# Side-chain swaps in an antibody Fv against a DUF424 protein

The target is a DUF424 domain-containing protein from Thermoprotei.

Target sequence: MVSSKREGKLYLKVMEVDDGTGIKTVIAICDAELLGKTFREGDKVLAINEEFFKGDLVDTDEVMPYLERAYTALIVGERAVSLALELGLIHPDAIFKISGIPYAQIVRM

Starting Fv, numbered sequentially along each chain: VH: QVQLVQSGAEVKKPGASVKVSCKAFGYDFTFFIMHWVRQAPGQGLEWVGWINPLLLVTNYAQKFQGRVTMTRDTSISTAYMELSRLRSDDTAVYYCARSLNGSVPGAIWGQGTMVTVSS VL: DIQMTQSPSSVSASVGDRVTIACRASESIGKNLNWYQQRPGKAPQLLIYAASKLQSGVPSRFSGSGSGTDFTLTINSLQPEDFATYYCQQYSYLPSTFGGGTKLEIK

A model of the two together, with the target as the first chain:
Amino acid sequence: MVSSKREGKLYLKVMEVDDGTGIKTVIAICDAELLGKTFREGDKVLAINEEFFKGDLVDTDEVMPYLERAYTALIVGERAVSLALELGLIHPDAIFKISGIPYAQIVRM
Amino acid sequence: QVQLVQSGAEVKKPGASVKVSCKAFGYDFTFFIMHWVRQAPGQGLEWVGWINPLLLVTNYAQKFQGRVTMTRDTSISTAYMELSRLRSDDTAVYYCARSLNGSVPGAIWGQGTMVTVSS
Amino acid sequence: DIQMTQSPSSVSASVGDRVTIACRASESIGKNLNWYQQRPGKAPQLLIYAASKLQSGVPSRFSGSGSGTDFTLTINSLQPEDFATYYCQQYSYLPSTFGGGTKLEIK
């Protein structure tokens, strides 16, 4: 039986990033099953490396407060992107795909 | 202070390739998308593409697809753009430009690299 | 591809004048529009992002407005250093596209 522990879950990682004017909060969100994978389509690569994406394993409800507060968010996977889309945080035309895997970046300025 | 420093001018023959570098200073290089934009002499600005240095994701304008490759080396905070099978109408100043945050482009620009393609 | 139409292509004005430059998108881009100033021989510099937000360090005489398809850059009380070419850029759709530019000349 496929483990259901990660089914429907997301990884959430909160980071502090220096943009050159100060420290800003950045989050990375990916569908849990995508962690550590690399997707290729022609010359394009999407790498969901553990160094940047392996954070807390959470449910979608736990992600919403972070999406509302972050300076920017890196969103990868069908569940993560669908959540941001349902919340009105991204425009459908701002979603990109590599090998069927959607990703987006949210900006809160 | 945040700064992008590009490699020097290049003179190339048709059919050759060029690789332009863009070294970043003063910020966390991998967290900001790097755009590449060119400007032919006396002309406007033309978007070539971008690289997300963190995700290794690239996106190119269709007219450059198959001829352009954007890469980066995080150990020296440097982005690269390589354009192959050069033509005379590729003569332009090539700029790197860092995003402001997320996908908002063009907050900080390199000084530009003139690439001249002549027979 | 989204076409960005700038008008006028050039304008002559005097120091102290109010100048308005227009940019029109072929489809709605929301507020995902930047304005740039480019002096001769120099890289472009960001003036306005997200249609109306002033970039850090840019004088308050610059302002941007608009949403959807129609956007305006306004320079109030033109100064000698404002002599440059101005470009709009949309970033809602790939490929990102620029307007053709507006050259501002001092009378």

All structures and outcomes here are computed predictions, and none has been checked by measurement.

## Step 1: light-chain S to A at position 92 and Y to M at position 93

What do you predict these swaps do to target engagement? Probably little or nothing. In CDR-L3, Y93 rests against the target's D93 and S92 grazes it, whereas neither replacement keeps a steady contact. This edge of the interface seems dispensable. The starting design remains the reference, meaning the best design so far.

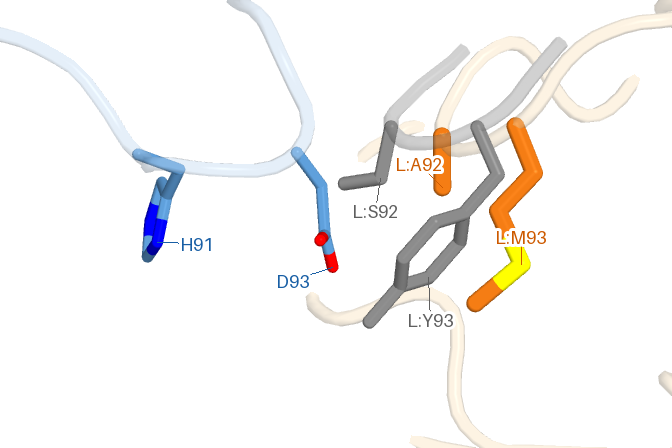
Light-chain S to A at position 92 and Y to M at position 93 near target H91 and D93, with old side chains gray, new ones orange and target residues blue. Only one of the repeated predictions is pictured each time, with dashes for its possible hydrogen bonds; only those that persist from model to model count as bonds in the text.

## Step 2: heavy-chain V to T at position 57

Is binding gained or reduced with T in place of V? Gained, the model predicts. In CDR-H2, both residues form a backbone hydrogen bond with the target's V45 and lie against its L46 and Y103, but T57 gives up V57's contact with target I98. T trades a methyl for a hydroxyl, so the site may prefer some polarity. This variant becomes the reference.

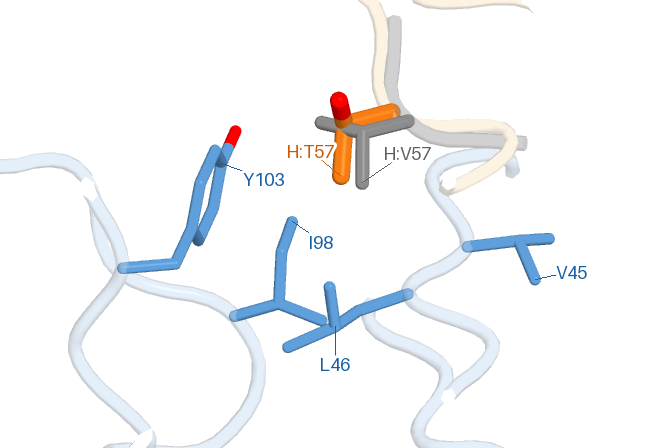
Heavy-chain V to T at position 57, with target V45, L46, I98 and Y103.

## Step 3: heavy-chain F to P at position 31 and L to K at position 55

Should you expect this pair to boost binding? No, expect a steep decline. In the reference, F31 meets the target's M15, V17 and F52, while L55 meets its L46, F53 and Y103. The variant cannot be placed reliably, so its contacts are unknown. Losing an aromatic ring or pushing a charge into a hydrophobic patch could each be costly. Neither swap is kept.

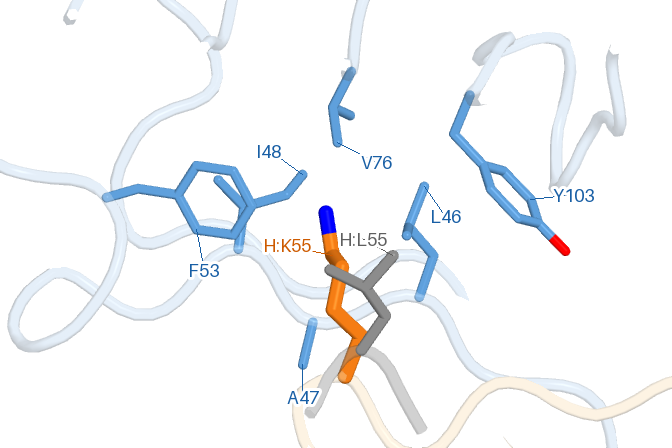
Heavy-chain L to K at position 55, overlaid on the reference's pose beside target L46, A47, F53 and Y103.

## Step 4: heavy-chain T to V at position 30

Can you tell whether this swap compromises binding? It is predicted to strengthen it instead. In CDR-H1, T30 has no steady partner, but V30 settles against the target's F52. A methyl probably suits that aromatic ring better than a hydroxyl does. V30 joins the reference.

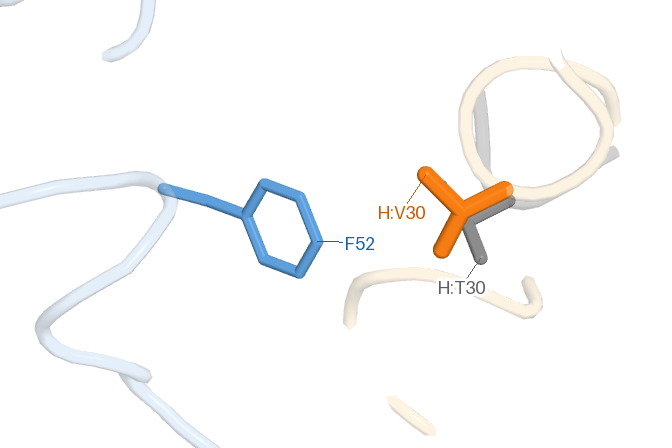
Heavy-chain T to V at position 30, beside target F52.

## Step 5: heavy-chain L to V at position 54 and light-chain Y to F at position 49

What consequence would you predict for target engagement? Probably stronger engagement. Heavy-chain V54 keeps L54's contacts with the target's F52 and L74 but no longer reaches F53. Light-chain F49, a framework residue, leans on the target's M109 just as Y49 does. The shorter side chain may fit more easily, or shedding a hydroxyl may suit M109, but the effects cannot be separated. Both swaps carry forward.

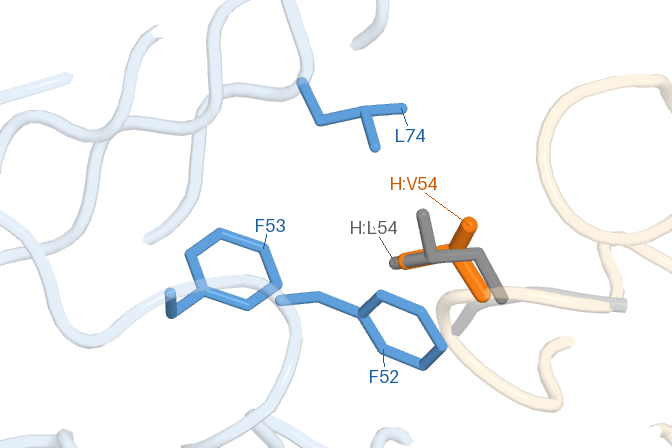
Heavy-chain L to V at position 54, with target F52, F53 and L74.

## Step 6: heavy-chain D to Y at position 28 and L to I at position 100

Is binding gained or reduced with these two swaps? Greatly reduced, by prediction. Y28 keeps the backbone pairing with the target's D18 but loses D28's packing and second hydrogen bond there. In CDR-H3, L100 brushes the target's Y71 and M109, and I100 only Y71. Heavy-chain F31 also leaves target F52 for V26 and L74, so the bulky Y28 may disturb CDR-H1, although I100 could share the blame. The reference stands.

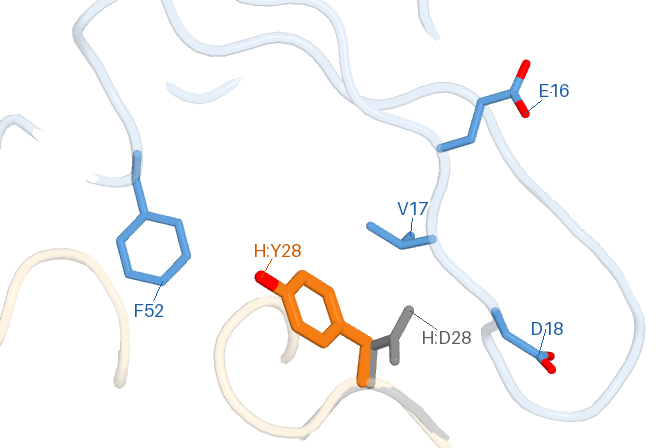
Heavy-chain D to Y at position 28, with target E16, V17, D18 and F52.

## Step 7: heavy-chain F to W at position 31 and V to L at position 54

Should you expect these larger side chains to boost binding? No, a large decline is likely. W31 keeps the target's M15 and V17 and adds V26 and L74, but loses F52. L54 regains the target's F53. Both residues now reach target L74, so they may crowd the same patch despite touching more of it. Both swaps are dropped.

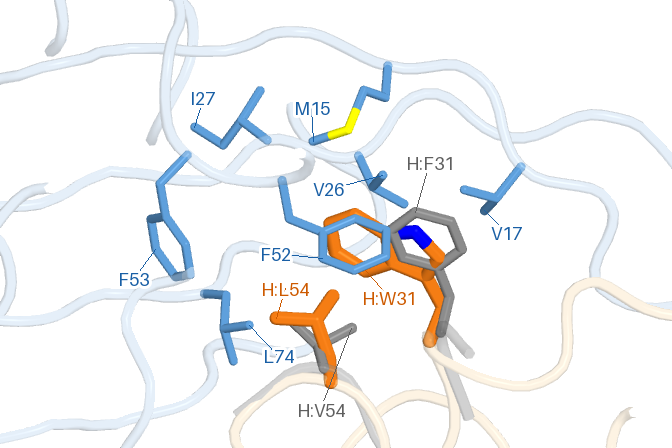
Heavy-chain F to W at position 31 and V to L at position 54, with target M15, V17, V26, F52, F53 and L74.

## Step 8: heavy-chain F to L at position 31

Does L in place of F compromise binding? Yes, predicted binding is badly compromised. Where F31 spans the target's M15, V17 and F52, L31 reaches only V17. Nearby, heavy-chain D28 loses its packing against target D18, and heavy-chain F32 loses target V17. The flat ring appears both to fill this patch and to brace the loop, so F31 stays.

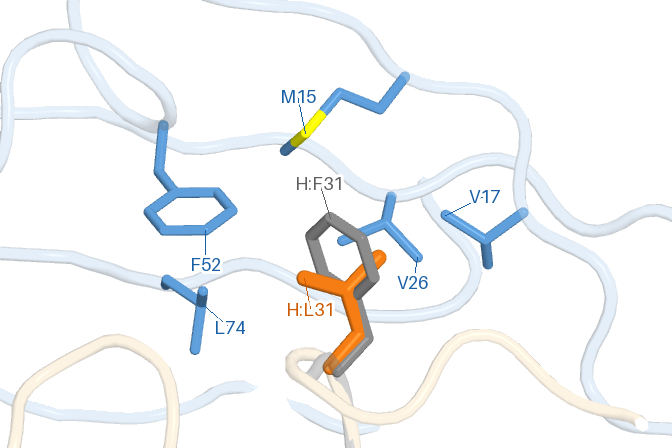
Heavy-chain F to L at position 31, with target M15, V17, V26, F52 and L74.

## Step 9: light-chain F to I at position 49

How do you predict target engagement responds to this swap? It probably stays about the same. F49 rests against the target's M109, while I49 makes no lasting contact, which suggests that this contact contributes little. With no clear gain, the reference keeps F49.

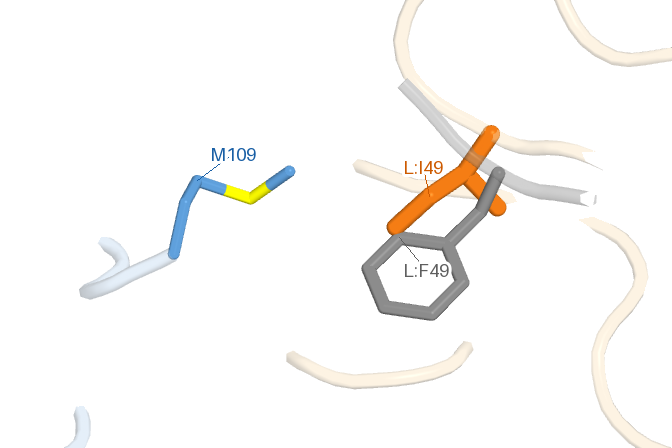
Light-chain F to I at position 49, beside target M109.

## Step 10: heavy-chain T to V at position 57

Is binding gained or reduced on returning to V? Reduced, in the model. V57 retains the target's L46 and Y103, adds I98 and shows the backbone hydrogen bond to V45, which the current reference lacks. These extra contacts do not explain the decline, but the result agrees with step 2. T57 stays.

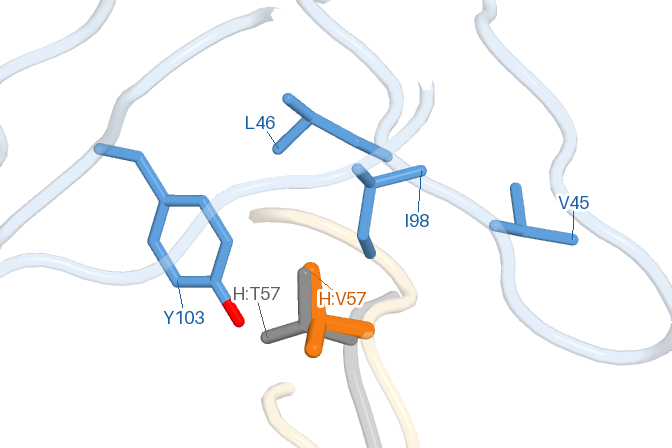
Heavy-chain T to V at position 57, among target V45, L46, I98 and Y103.

## Step 11: heavy-chain T to I at position 57

Should you expect I at this position to boost binding? No, expect a sharp fall. Like V57, I57 adds the target's I98 and the V45 backbone bond to T57's contacts, but light-chain L94 now loses target F96. A larger nonpolar side chain may wedge this part of the interface apart. The reference is unchanged.

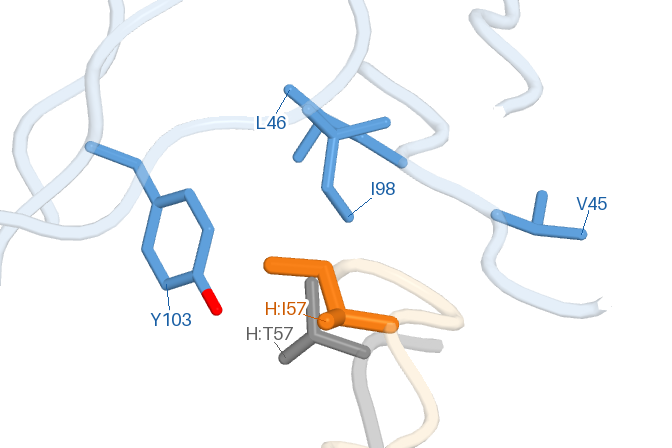
Heavy-chain T to I at position 57, among target V45, L46, I98 and Y103.

## Step 12: heavy-chain D to T at position 28 and V to T at position 30

Would you say this pair compromises binding? Yes, weaker binding is predicted. T28 keeps both hydrogen bonds to the target's D18 but no longer nestles against it, and heavy-chain F32 loses target V17. T30 still touches the target's F52 here, though step 4 suggests V is the better partner. Either swap could contribute, and neither is kept.

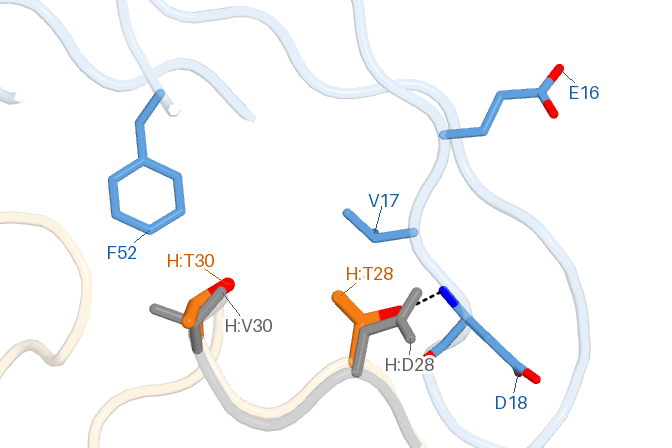
Heavy-chain D to T at position 28 and V to T at position 30, with target E16, V17, D18 and F52.

## Step 13: heavy-chain T to S at position 57 and S to A at position 103

Is binding gained or reduced with these smaller residues? It is expected to be reduced. S57 hydrogen-bonds to the target's V45 and Y103 but loses T57's contact with L46. In CDR-H3, A103 sits against the target's V107, which S103 only skims. The loss of T57's methyl may matter, though the pairing leaves the cause open. The reference holds.

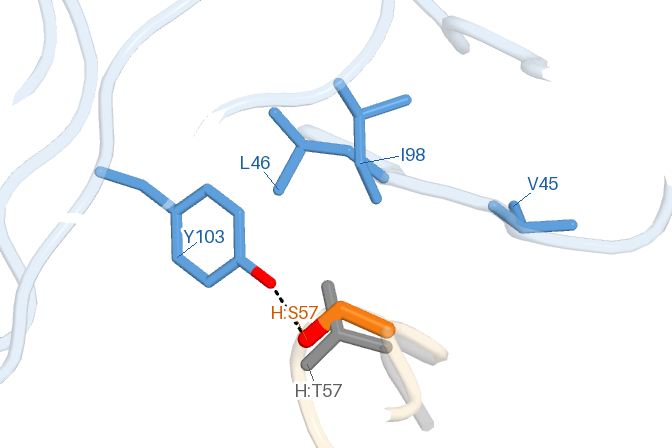
Heavy-chain T to S at position 57, with target V45, L46, I98 and Y103.

## Step 14: heavy-chain I to T at position 33 and S to D at position 103

Should you expect these polar replacements to boost binding? Yes, a boost is likely. T33, like I33, only grazes the target's Q105. D103 trades S103's faint contact with target V107 for a hydrogen bond to Q105, whose amide is a natural donor for a carboxylate. Heavy-chain N101 also gains hydrogen bonds to the target's T72 and the backbone of Y71. This network plausibly explains the gain, although neither swap is tested alone. Both enter the reference.

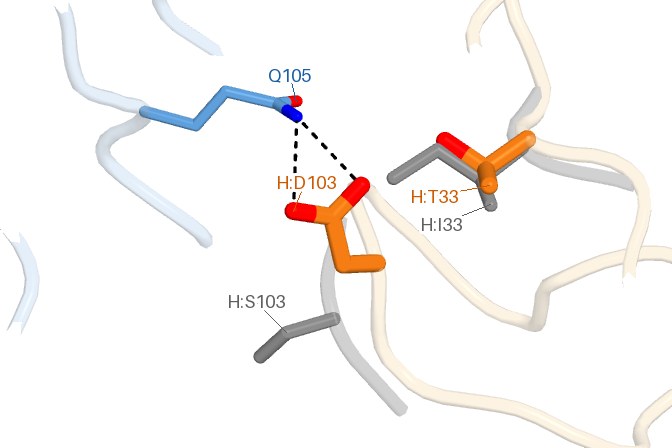
Heavy-chain I to T at position 33 and S to D at position 103, beside target Q105.

## Step 15: heavy-chain G to N at position 102

Does adding a side chain here compromise binding? Yes, according to the prediction. G102 lightly touches the target's T72, Q105 and V107. N102 presses against Q105 and hydrogen-bonds to it, but heavy-chain N101 loses its bonds to target T72 and the backbones of Y71 and R108. Small, flexible G probably lets the loop position N101, and it stays.

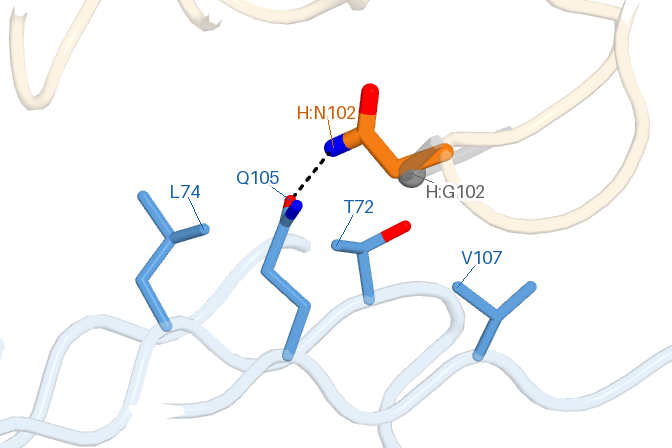
Heavy-chain G to N at position 102, with target T72, L74, Q105 and V107.

## Step 16: heavy-chain L to G at position 56 and D to N at position 103

What do you predict for target engagement after these swaps? Probably much weaker engagement. L56 covers the target's V45 and A47, whereas G56 scarcely reaches V45. N103 loses D103's hydrogen bond to target Q105, and heavy-chain N101 loses those to target Y71 and T72. Both loops give up contacts, so either swap may be responsible. Neither is kept.

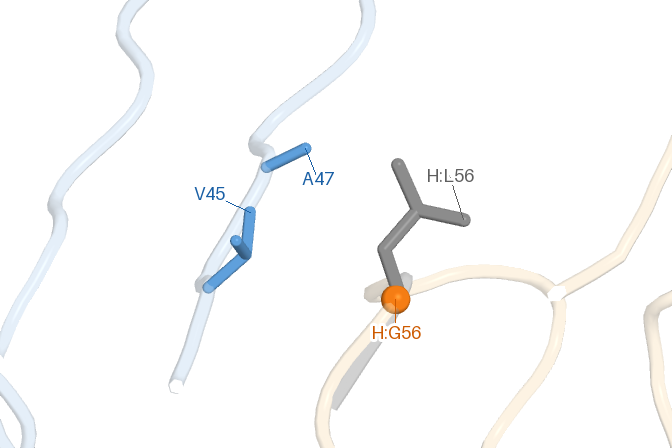
Heavy-chain L to G at position 56, beside target V45 and A47.

## What this target wants from a binder

The best design is the reference from step 14, predicted to bind far better than the start. It carries heavy-chain V30, T33, V54, T57 and D103, plus light-chain F49.

Its sequence: VH: QVQLVQSGAEVKKPGASVKVSCKAFGYDFVFFTMHWVRQAPGQGLEWVGWINPVLLTTNYAQKFQGRVTMTRDTSISTAYMELSRLRSDDTAVYYCARSLNGDVPGAIWGQGTMVTVSS VL: DIQMTQSPSSVSASVGDRVTIACRASESIGKNLNWYQQRPGKAPQLLIFAASKLQSGVPSRFSGSGSGTDFTLTINSLQPEDFATYYCQQYSYLPSTFGGGTKLEIK

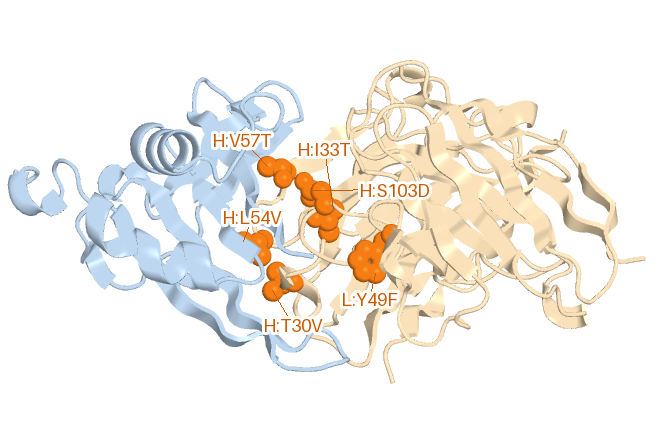
The whole final complex, with the target pale blue, the binder pale orange and side chains that differ from the start as orange spheres.

The predictions favor an interface carried by the three heavy-chain loops. In CDR-H1, they favor compact, polar D28 bonding to the backbone of target D18, nonpolar V30 against target F52, and the ring of F31 across target M15, V17 and F52.

In CDR-H2, they favor hydrophobic V54, L55 and L56 over the target's V45, L46, A47, F52, F53 and L74, though the evidence comes from paired swaps. Position 57 does best with small, hydroxyl-bearing T. In CDR-H3, they favor hydrogen-bonding N101 and acidic D103 on either side of G102, facing the target's Y71, T72, Q105 and R108. Light-chain contacts with target D93 and M109 appear to matter little.

On the heavy chain, the predictions argue against L at position 31, V or I at 57, and N at 102. Paired swaps also cast doubt on a bulky ring at 28, P or W at 31, a charge at 55 and G at 56. Several weaker variants touch more of the target at the swapped position, so judge each new contact alongside what its neighbors lose.